The target was a sporulation protein from Ruminococcus sp., possibly just one domain of it: MIAVNQKPIFADRIELSGNTDIYFDRCRRLLECTDMLMLLEAGGHRIAVWGHSLSASDYSSSGLHISGEIRAIEFDGGL

The starting binder was an antibody Fv: VH: EVQLEESGGGLVTPGGSLRLSCAASGYDISLYVSSWVRQTPEKRLEWVAFIWPFDDYISYPDTVKGRFTISRDDAKNTLYLQMSSLQSEDTAMYYCTRWGVVSKGYWGRGTTLTVSS VL: QAVVTQESALTTSPGETVTLTCRSSTGAATAGDLVNWVQEKPDHLFTGLIGATSIRFAGVPVRFSGSLIGGKAALTITGAQTEDEAIYFCALWSLDHKVFGGGTKLTVL

Here is the predicted structure of the unmutated complex.
């Protein structure tokens, strides 16, 4: 089960495959990359992906892939 | 509306034990990092414990490790801090907090612990 | 253990721009320190302002901004108001612990 703190309006696509893979079709910046936390900018948001054994791959102007045991996705707040 | 309400503070003699509670409302406590933070009489803020939303990751500073235990009851939406072997330097106002990397943190009003002979 | 240093007190006037700083004893502040800024008002009213160095939380006035300047984390209040008189804490967050600064008392006269 993946915890998501809110349901933002998101301009780009995010695709989840179970709790093991998340794909962002655009990623502006990858700000922090650790096995427990990925901090990134995508879809007009700052996003934290929390989990275990996380790794990032395929980081480019055309996207980002995070793999591992994904436990939570935190979006920066609304108003 | 997000609200955090601490309770259970009081006066305890050195070596004593006490459990603090924090009732969360307006959000699901299991989805955020929860923490206990204390403010000493000298007005310094000190992290005491935090618990990640994954239930398998809890962290304490060395000053309280082995004496304090954070826990969360998801069904009651409540955070706990079990304290034992209390010492005078544990005297403080204790705050229940929600922390986020990119989402807003919230603090309760605090509950006072005094450890005195 | 890192020591986080803030100015003990600053005085400003309504309408002025003031910058509070936050420095770690272990080196220059980076984005990875995930710096938070918290406001304390009487009586024990704590409000989160900024997360992850520069992310203004929902409901926080736009006059508050966070940044990294010259190896320090900074909270800038552009056009300070009398209600901004408060104590401001920064916190550096690693995944394993947080380290708070000593707090800056801001007086607005």
């Amino acid at each position: 089960m993946i915890a998501v703190n809110q349901k933002p309006i998101f301009a780009d696509r995010i695709e989840l495959s179970g709790n093991t893979d998340i794909y962002f079709d655009r990623c502006r910046r990858l700000l922090e990359c650790t096995d427990m936390l990925m901090l990134l900018e995508a879809g007009g948001h700052r996003i934290a992906v929390w989990g275990h054994s996380l790794s990032a791959s395929d980081y480019s102007s055309s996207g980002l892939h995070i793999s591992g045991e994904i436990r939570a996705i935190e979006f920066d707040g609304g108003l | 509306e997000v609200q955090l309400e601490e309770s259970g503070g009081g006066l305890v003699t050195p070596g004593g034990s006490l459990r603090l509670s924090c009732a969360a409302s307006g959000y699901d406590i299991s989805l955020y990092v929860s923490s206990w933070v204390r403010q000493t009489p000298e007005k310094r803020l000190e992290w005491v414990a935090f618990i990640w939303p994954f239930d398998d990751y809890i962290s304490y500073p060395d000053t309280v490790k082995g004496r304090f235990t954070i826990s969360r009851d998801d069904a009651k939406n409540t955070l706990y801090l079990q304290m034992s072997s209390l010492q005078s330097e544990d005297t403080a106002m204790y705050y229940c907090t929600r922390w986020g990397v990119v989402s807003k943190g919230y603090w309760g009003r605090g509950t006072t612990l005094t450890v005195s002979s | 253990q890192a020591v986080v240093t803030q100015e003990s007190a600053l005085t400003t006037s309504p309408g002025e721009t003031v910058t509070l700083t936050c420095r770690s004893s272990t080196g220059a502040a980076t984005a990875g320190d995930l710096v938070n800024w918290v406001q304390e008002k009487p009586d024990h009213l704590f409000t989160g302002l900024i997360g992850a160095t520069s992310i203004r939380f929902a409901g926080v006035p736009v006059r508050f901004s966070g940044s990294l300047i010259g190896g320090k984390a900074a909270l800038t209040i552009t056009g300070a108001q009398t209600e901004d008189e408060a104590i401001y804490f920064c916190a550096l967050w690693s995944l394993d612990h947080k380290v708070f600064g000593g707090g800056t008392k801001l007086t607005v006269l």

The site lay mainly on the target's strands, where W50 and L37 offered hydrophobic surface among the charged R46, R71 and E74. Binder residues are marked HC (heavy chain) or LC (light chain) and numbered sequentially along each; unmarked residues are the target's. CDR-H3 hydrogen-bonded to E74, HC W52 and HC V101 rested on W50, and HC F54 lay against R71. None of these binders was made or assayed, so every structure and binding effect is a prediction.

Swapping HC V to H at position 102, with LC L to F at position 34, was predicted to hurt binding badly. HC V102 had nestled among R46, A48 and E74 to D76, its backbone bonded to E74, while LC L34 touched L37. The mutant could not be placed reliably. Either ring may have been too bulky.

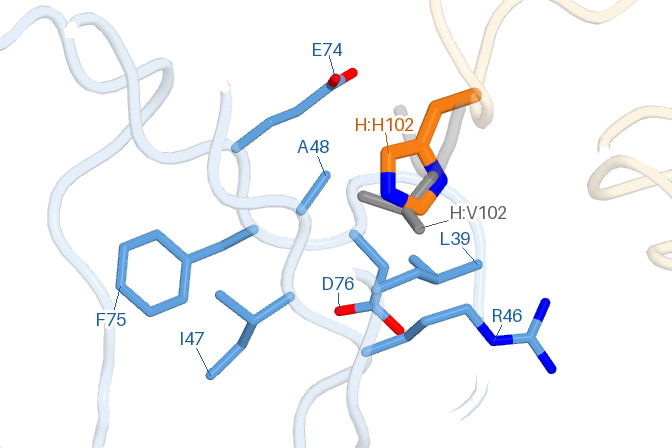
HC V to H at position 102 near R46, A48 and E74, with the old side chain gray, the new one orange and target residues blue. Only one of the repeated predictions is pictured each time, with dashes for its possible hydrogen bonds; the text counts only contacts that most of the models share.

Next came HC G to K at position 100, computed to be far worse than the running best, still the starting design. The glycine had only grazed E74, and the mutant had no convincing pose. A lysine might have paired with that glutamate, but perhaps the loop could not accommodate it.

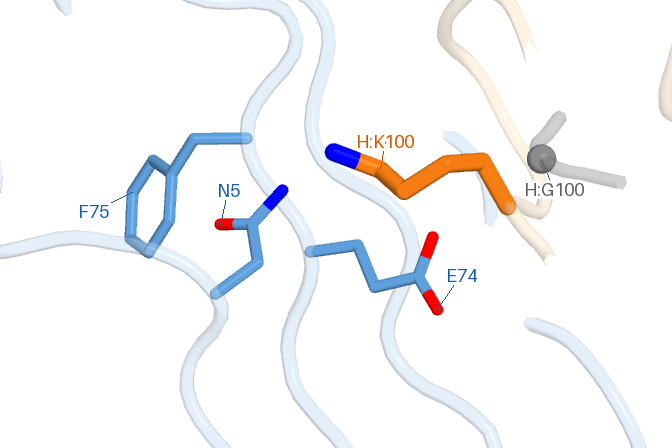
HC G to K at position 100, with N5, E74 and F75.

The binder bearing HC Y to K at position 32, HC V to S at position 33 and LC S to R at position 54 was expected to fall far short of the running best. HC Y32 had lain against N5 and bonded to its backbone; the other two had little or no contact. With no trustworthy pose, the cause stayed unclear.

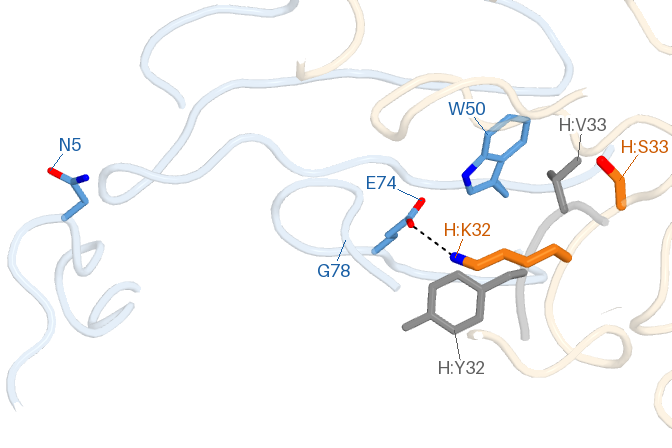
HC Y to K at position 32 and V to S at position 33, with N5, W50 and E74.

The variant with HC F to L at position 54 showed greatly improved predicted binding and became the running best. The phenylalanine had touched only R71. In a shifted pose, the leucine settled against L16 and I70 to I73 and made a backbone-to-backbone hydrogen bond with R71. HC P53 reached A72 and HC Y57 reached R71, while HC Y32 let go of N5. The smaller, branched side chain probably let CDR-H2 sit closer to the strand.

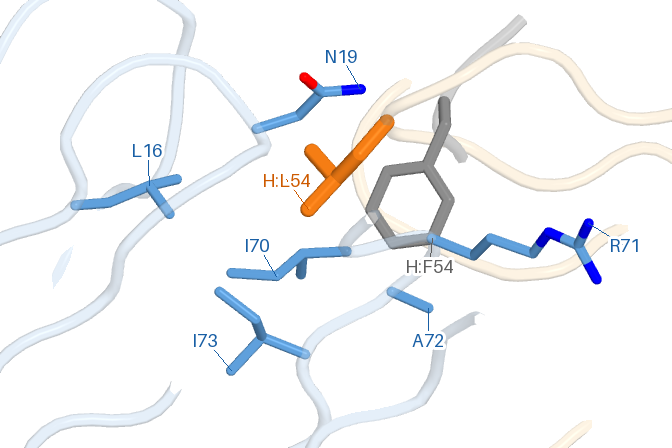
HC F to L at position 54, with the old binder overlaid on the new pose, near L16 and I70 to I73.

Changing HC P to S at position 53 and LC L to I at position 95 hurt predicted binding. The serine traded proline's packing on A72 for a backbone bond to R71, and the isoleucine extended from M36 to W50, G51, H52 and R71. The added contacts did not explain the loss, though proline may have been stiffening CDR-H2.

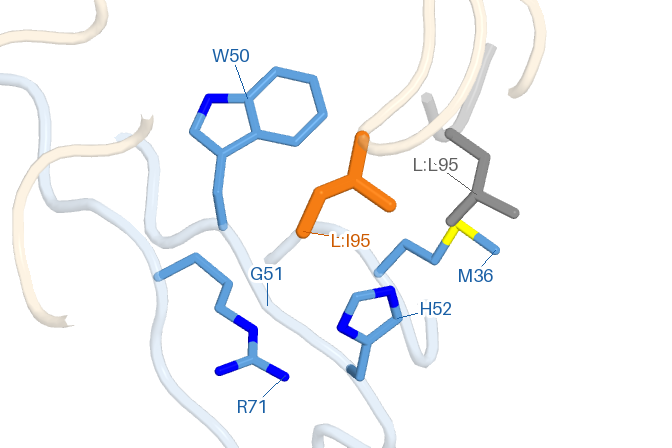
LC L to I at position 95, with M36, W50, H52 and R71.

With HC S to T at position 103 and LC G to S at position 32, the prediction came out better, and both swaps were carried forward. The threonine kept the backbone bond to E74 and packed against that residue, while its hydroxyl switched from E74 to the F75 backbone. HC W99 also met W50. LC position 32 had no lasting contact either way, making threonine the likelier contributor, though it was not tried alone.

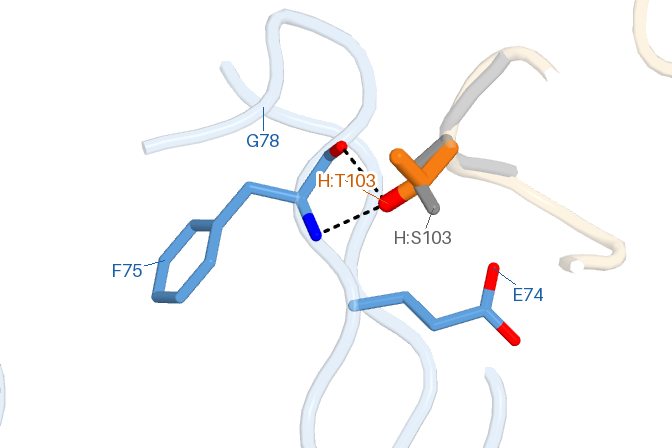
HC S to T at position 103, with E74, F75 and G78.

The binder bearing HC W to F at position 99 was predicted to underperform the running best. The indole had lain against W50, and the smaller ring did not reach it steadily in this setting. A new bond from HC T103 to E74 apparently did not compensate.

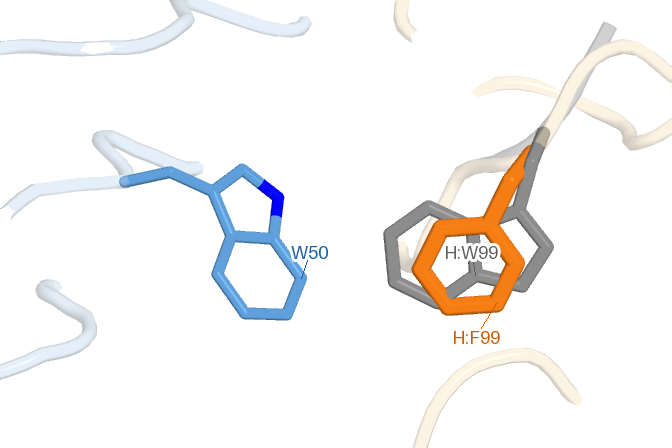
HC W to F at position 99, with W50.

The variant with HC L to F at position 31 showed essentially unchanged modelled binding and was set aside. The leucine had touched V4 and the phenylalanine held no steady contact, suggesting that this peripheral packing mattered little.

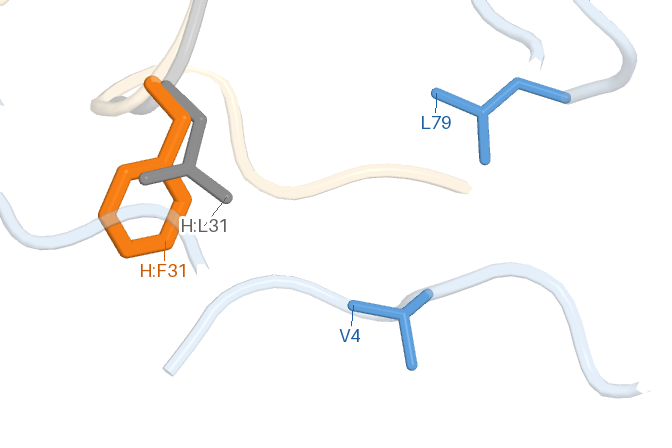
HC L to F at position 31, with V4 and L79.

Combining HC G to S at position 100, LC W to I at position 93 and LC L to I at position 95 was predicted to hurt binding. LC I93 stayed on W50, and LC I95 again spread from M36 toward H52 and R71. The serine bonded to E74, but HC V102 and HC T103 lost their backbone bonds to it. As with lysine, a side chain here may have disturbed CDR-H3, though the other swaps could have contributed.

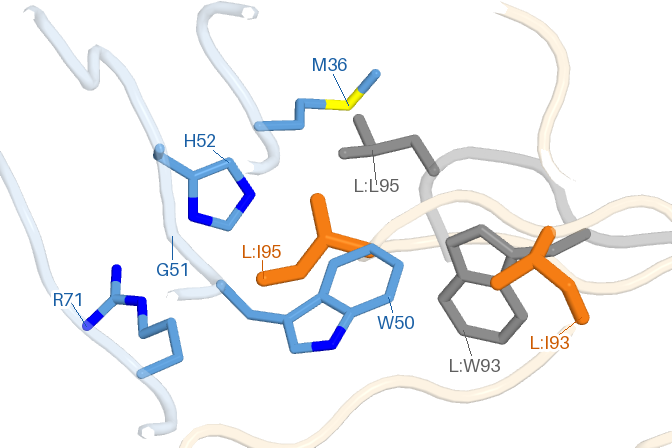
LC L to I at position 95 and W to I at position 93, with M36, W50 and H52.

LC L to V at position 34 was computed to be worse than the running best. The leucine had bridged L37 and W50, whereas the shorter valine kept only W50, presumably leaving a gap in the hydrophobic packing.

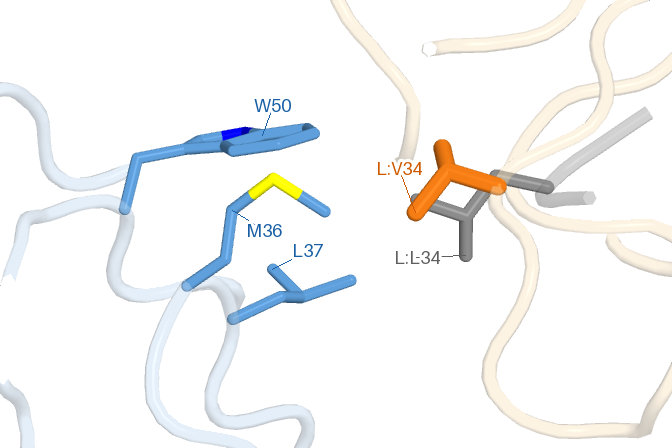
LC L to V at position 34, with M36, L37 and W50.

The binder bearing HC W to F at position 99, LC L to V at position 34 and LC W to I at position 93 was predicted to outperform the running best, and replaced it. HC F99 now held W50, and LC V34 reached M36, L37 and W50. LC I93 only brushed W50, where tryptophan had packed, but LC S94 gained M36, LC L95 gained W50 and HC Y57 gained H52. The first two swaps had each lost alone, and the third had lost in other company. Trimming all three may have let the surrounding loops close in together.

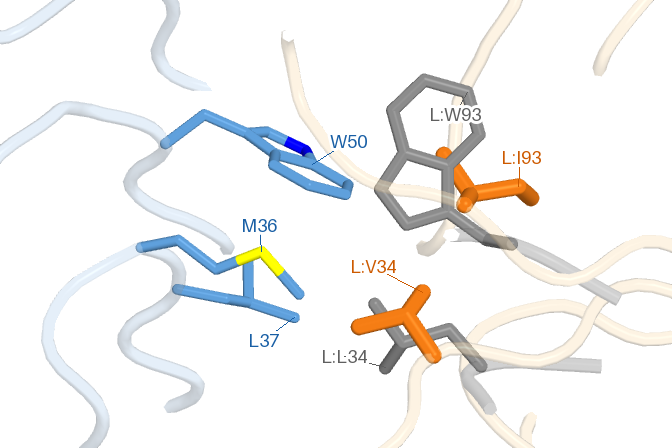
LC L to V at position 34 and W to I at position 93, with M36, L37 and W50.

The variant with LC A to T at position 31 showed about the same predicted binding and was not kept. Both residues merely skimmed E32, so the added hydroxyl seemed to find no use.

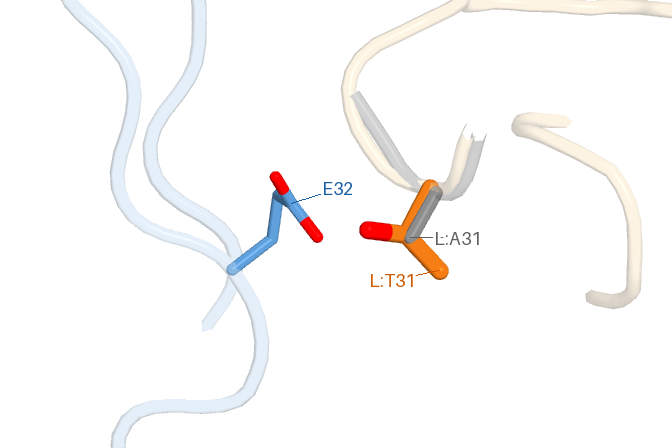
LC A to T at position 31, with E32.

Swapping HC L to Y at position 54, LC S to L at position 32 and LC I to K at position 55 was predicted to hurt binding severely. The pose moved: the tyrosine lay on V4, away from L16 and I70 to I73, and the backbone bond to R71 was gone. LC L32 stayed marginal, while LC K55 lost L39 and remained beside the like-charged R46. Both the returning aromatic ring and that charge were plausible culprits.

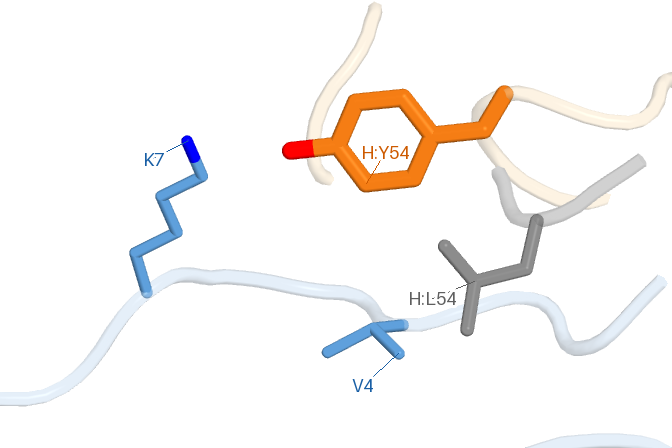
HC L to Y at position 54, with the old binder overlaid on the new pose, near V4 and K7.

HC L to R at position 54, with LC A to V at position 52 and LC D to Q at position 96, was computed to be far worse than the running best. The arginine gave up leucine's contacts and hardly touched M1; a long cation probably suited neither the hydrophobic patch nor neighboring R71. LC V52 picked up packing on E32 and L39, but LC Q96 lost the aspartate's hydrogen bond to H52, so the blame may have been shared.

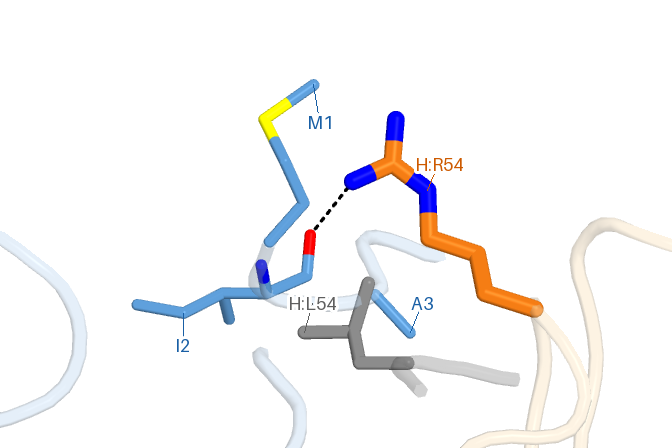
HC L to R at position 54, with the old binder overlaid on the new pose, near M1, I2 and A3.

The binder bearing HC L to R at position 31 was expected to perform like the running best, which stayed in place. Neither side chain engaged the target steadily, consistent with the earlier indifference to phenylalanine here.

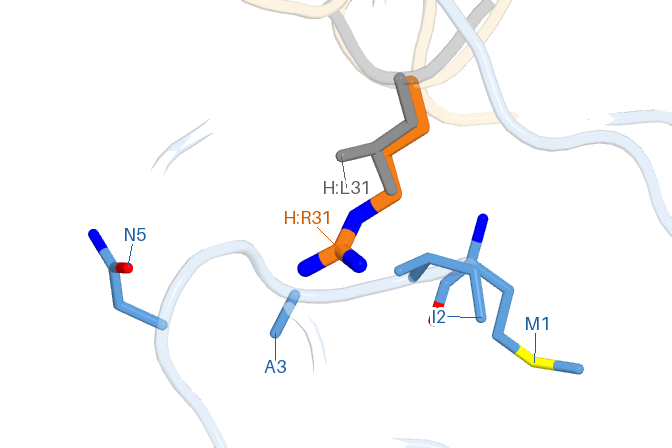
HC L to R at position 31, with M1, A3 and N5.

The variant with LC L to I at position 95 alone showed no real change in predicted binding and was not adopted. Both isomers covered M36, W50, G51, H52 and R71. This hinted that its partner swaps had caused the earlier losses, although the background had since changed.

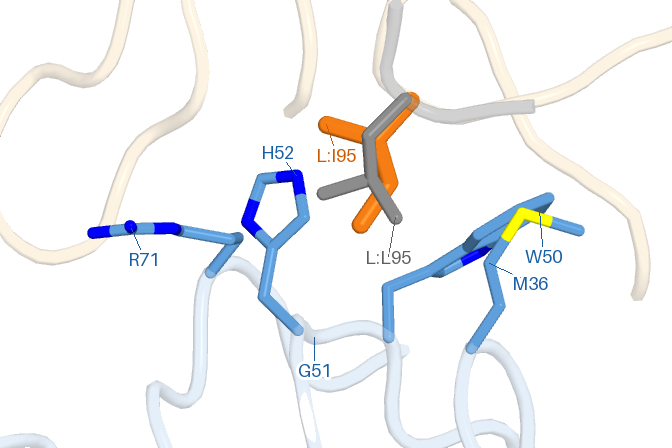
LC L to I at position 95, with M36, W50, H52 and R71.

The overall best design carried HC L54, HC F99, HC T103, LC S32, LC V34 and LC I93. Its interface was modelled with confidence, and it was predicted to bind far better than the start: VH: EVQLEESGGGLVTPGGSLRLSCAASGYDISLYVSSWVRQTPEKRLEWVAFIWPLDDYISYPDTVKGRFTISRDDAKNTLYLQMSSLQSEDTAMYYCTRFGVVTKGYWGRGTTLTVSS VL: QAVVTQESALTTSPGETVTLTCRSSTGAATASDVVNWVQEKPDHLFTGLIGATSIRFAGVPVRFSGSLIGGKAALTITGAQTEDEAIYFCALISLDHKVFGGGTKLTVL

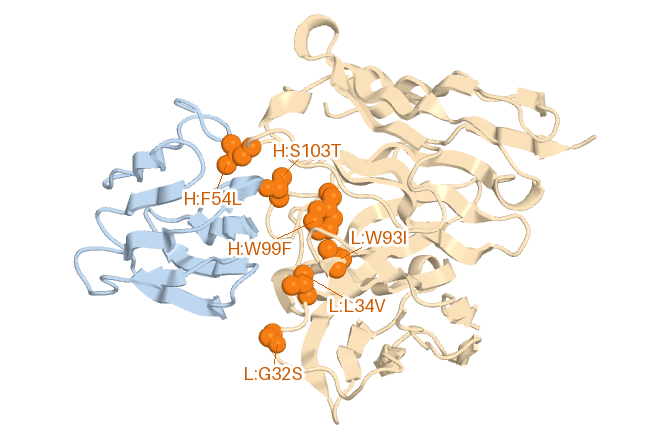
The final complex, with the target pale blue, the binder pale orange and side chains that differ from the start as orange spheres.

The predictions favored a binder that gripped the I70 to F75 strand at both ends. At one end, that meant leucine at HC position 54, packed toward L16 and backbone-bonded to R71, with HC P53 on A72 and HC D55 salt-bridged to R71. At the other, it meant glycine at HC position 100, then compact HC V101, HC V102 and HC T103 offering their backbone to E74. Around M36, L37 and W50, the models preferred closely fitted hydrophobes: HC F99, LC V34 and LC I93 as a set, and leucine or isoleucine at LC position 95. LC I55 against L39 and R46 and LC D96 bonded to H52 completed the rim, while position 31 of either chain tolerated the swaps tried.

The predictions argued against aromatic or positively charged residues at HC position 54, side chains at HC position 100, and shrinking HC position 99 or LC position 34 alone. Less certainly, since these came with other swaps, they also disfavored a ring at HC position 102 and a lysine beside R46.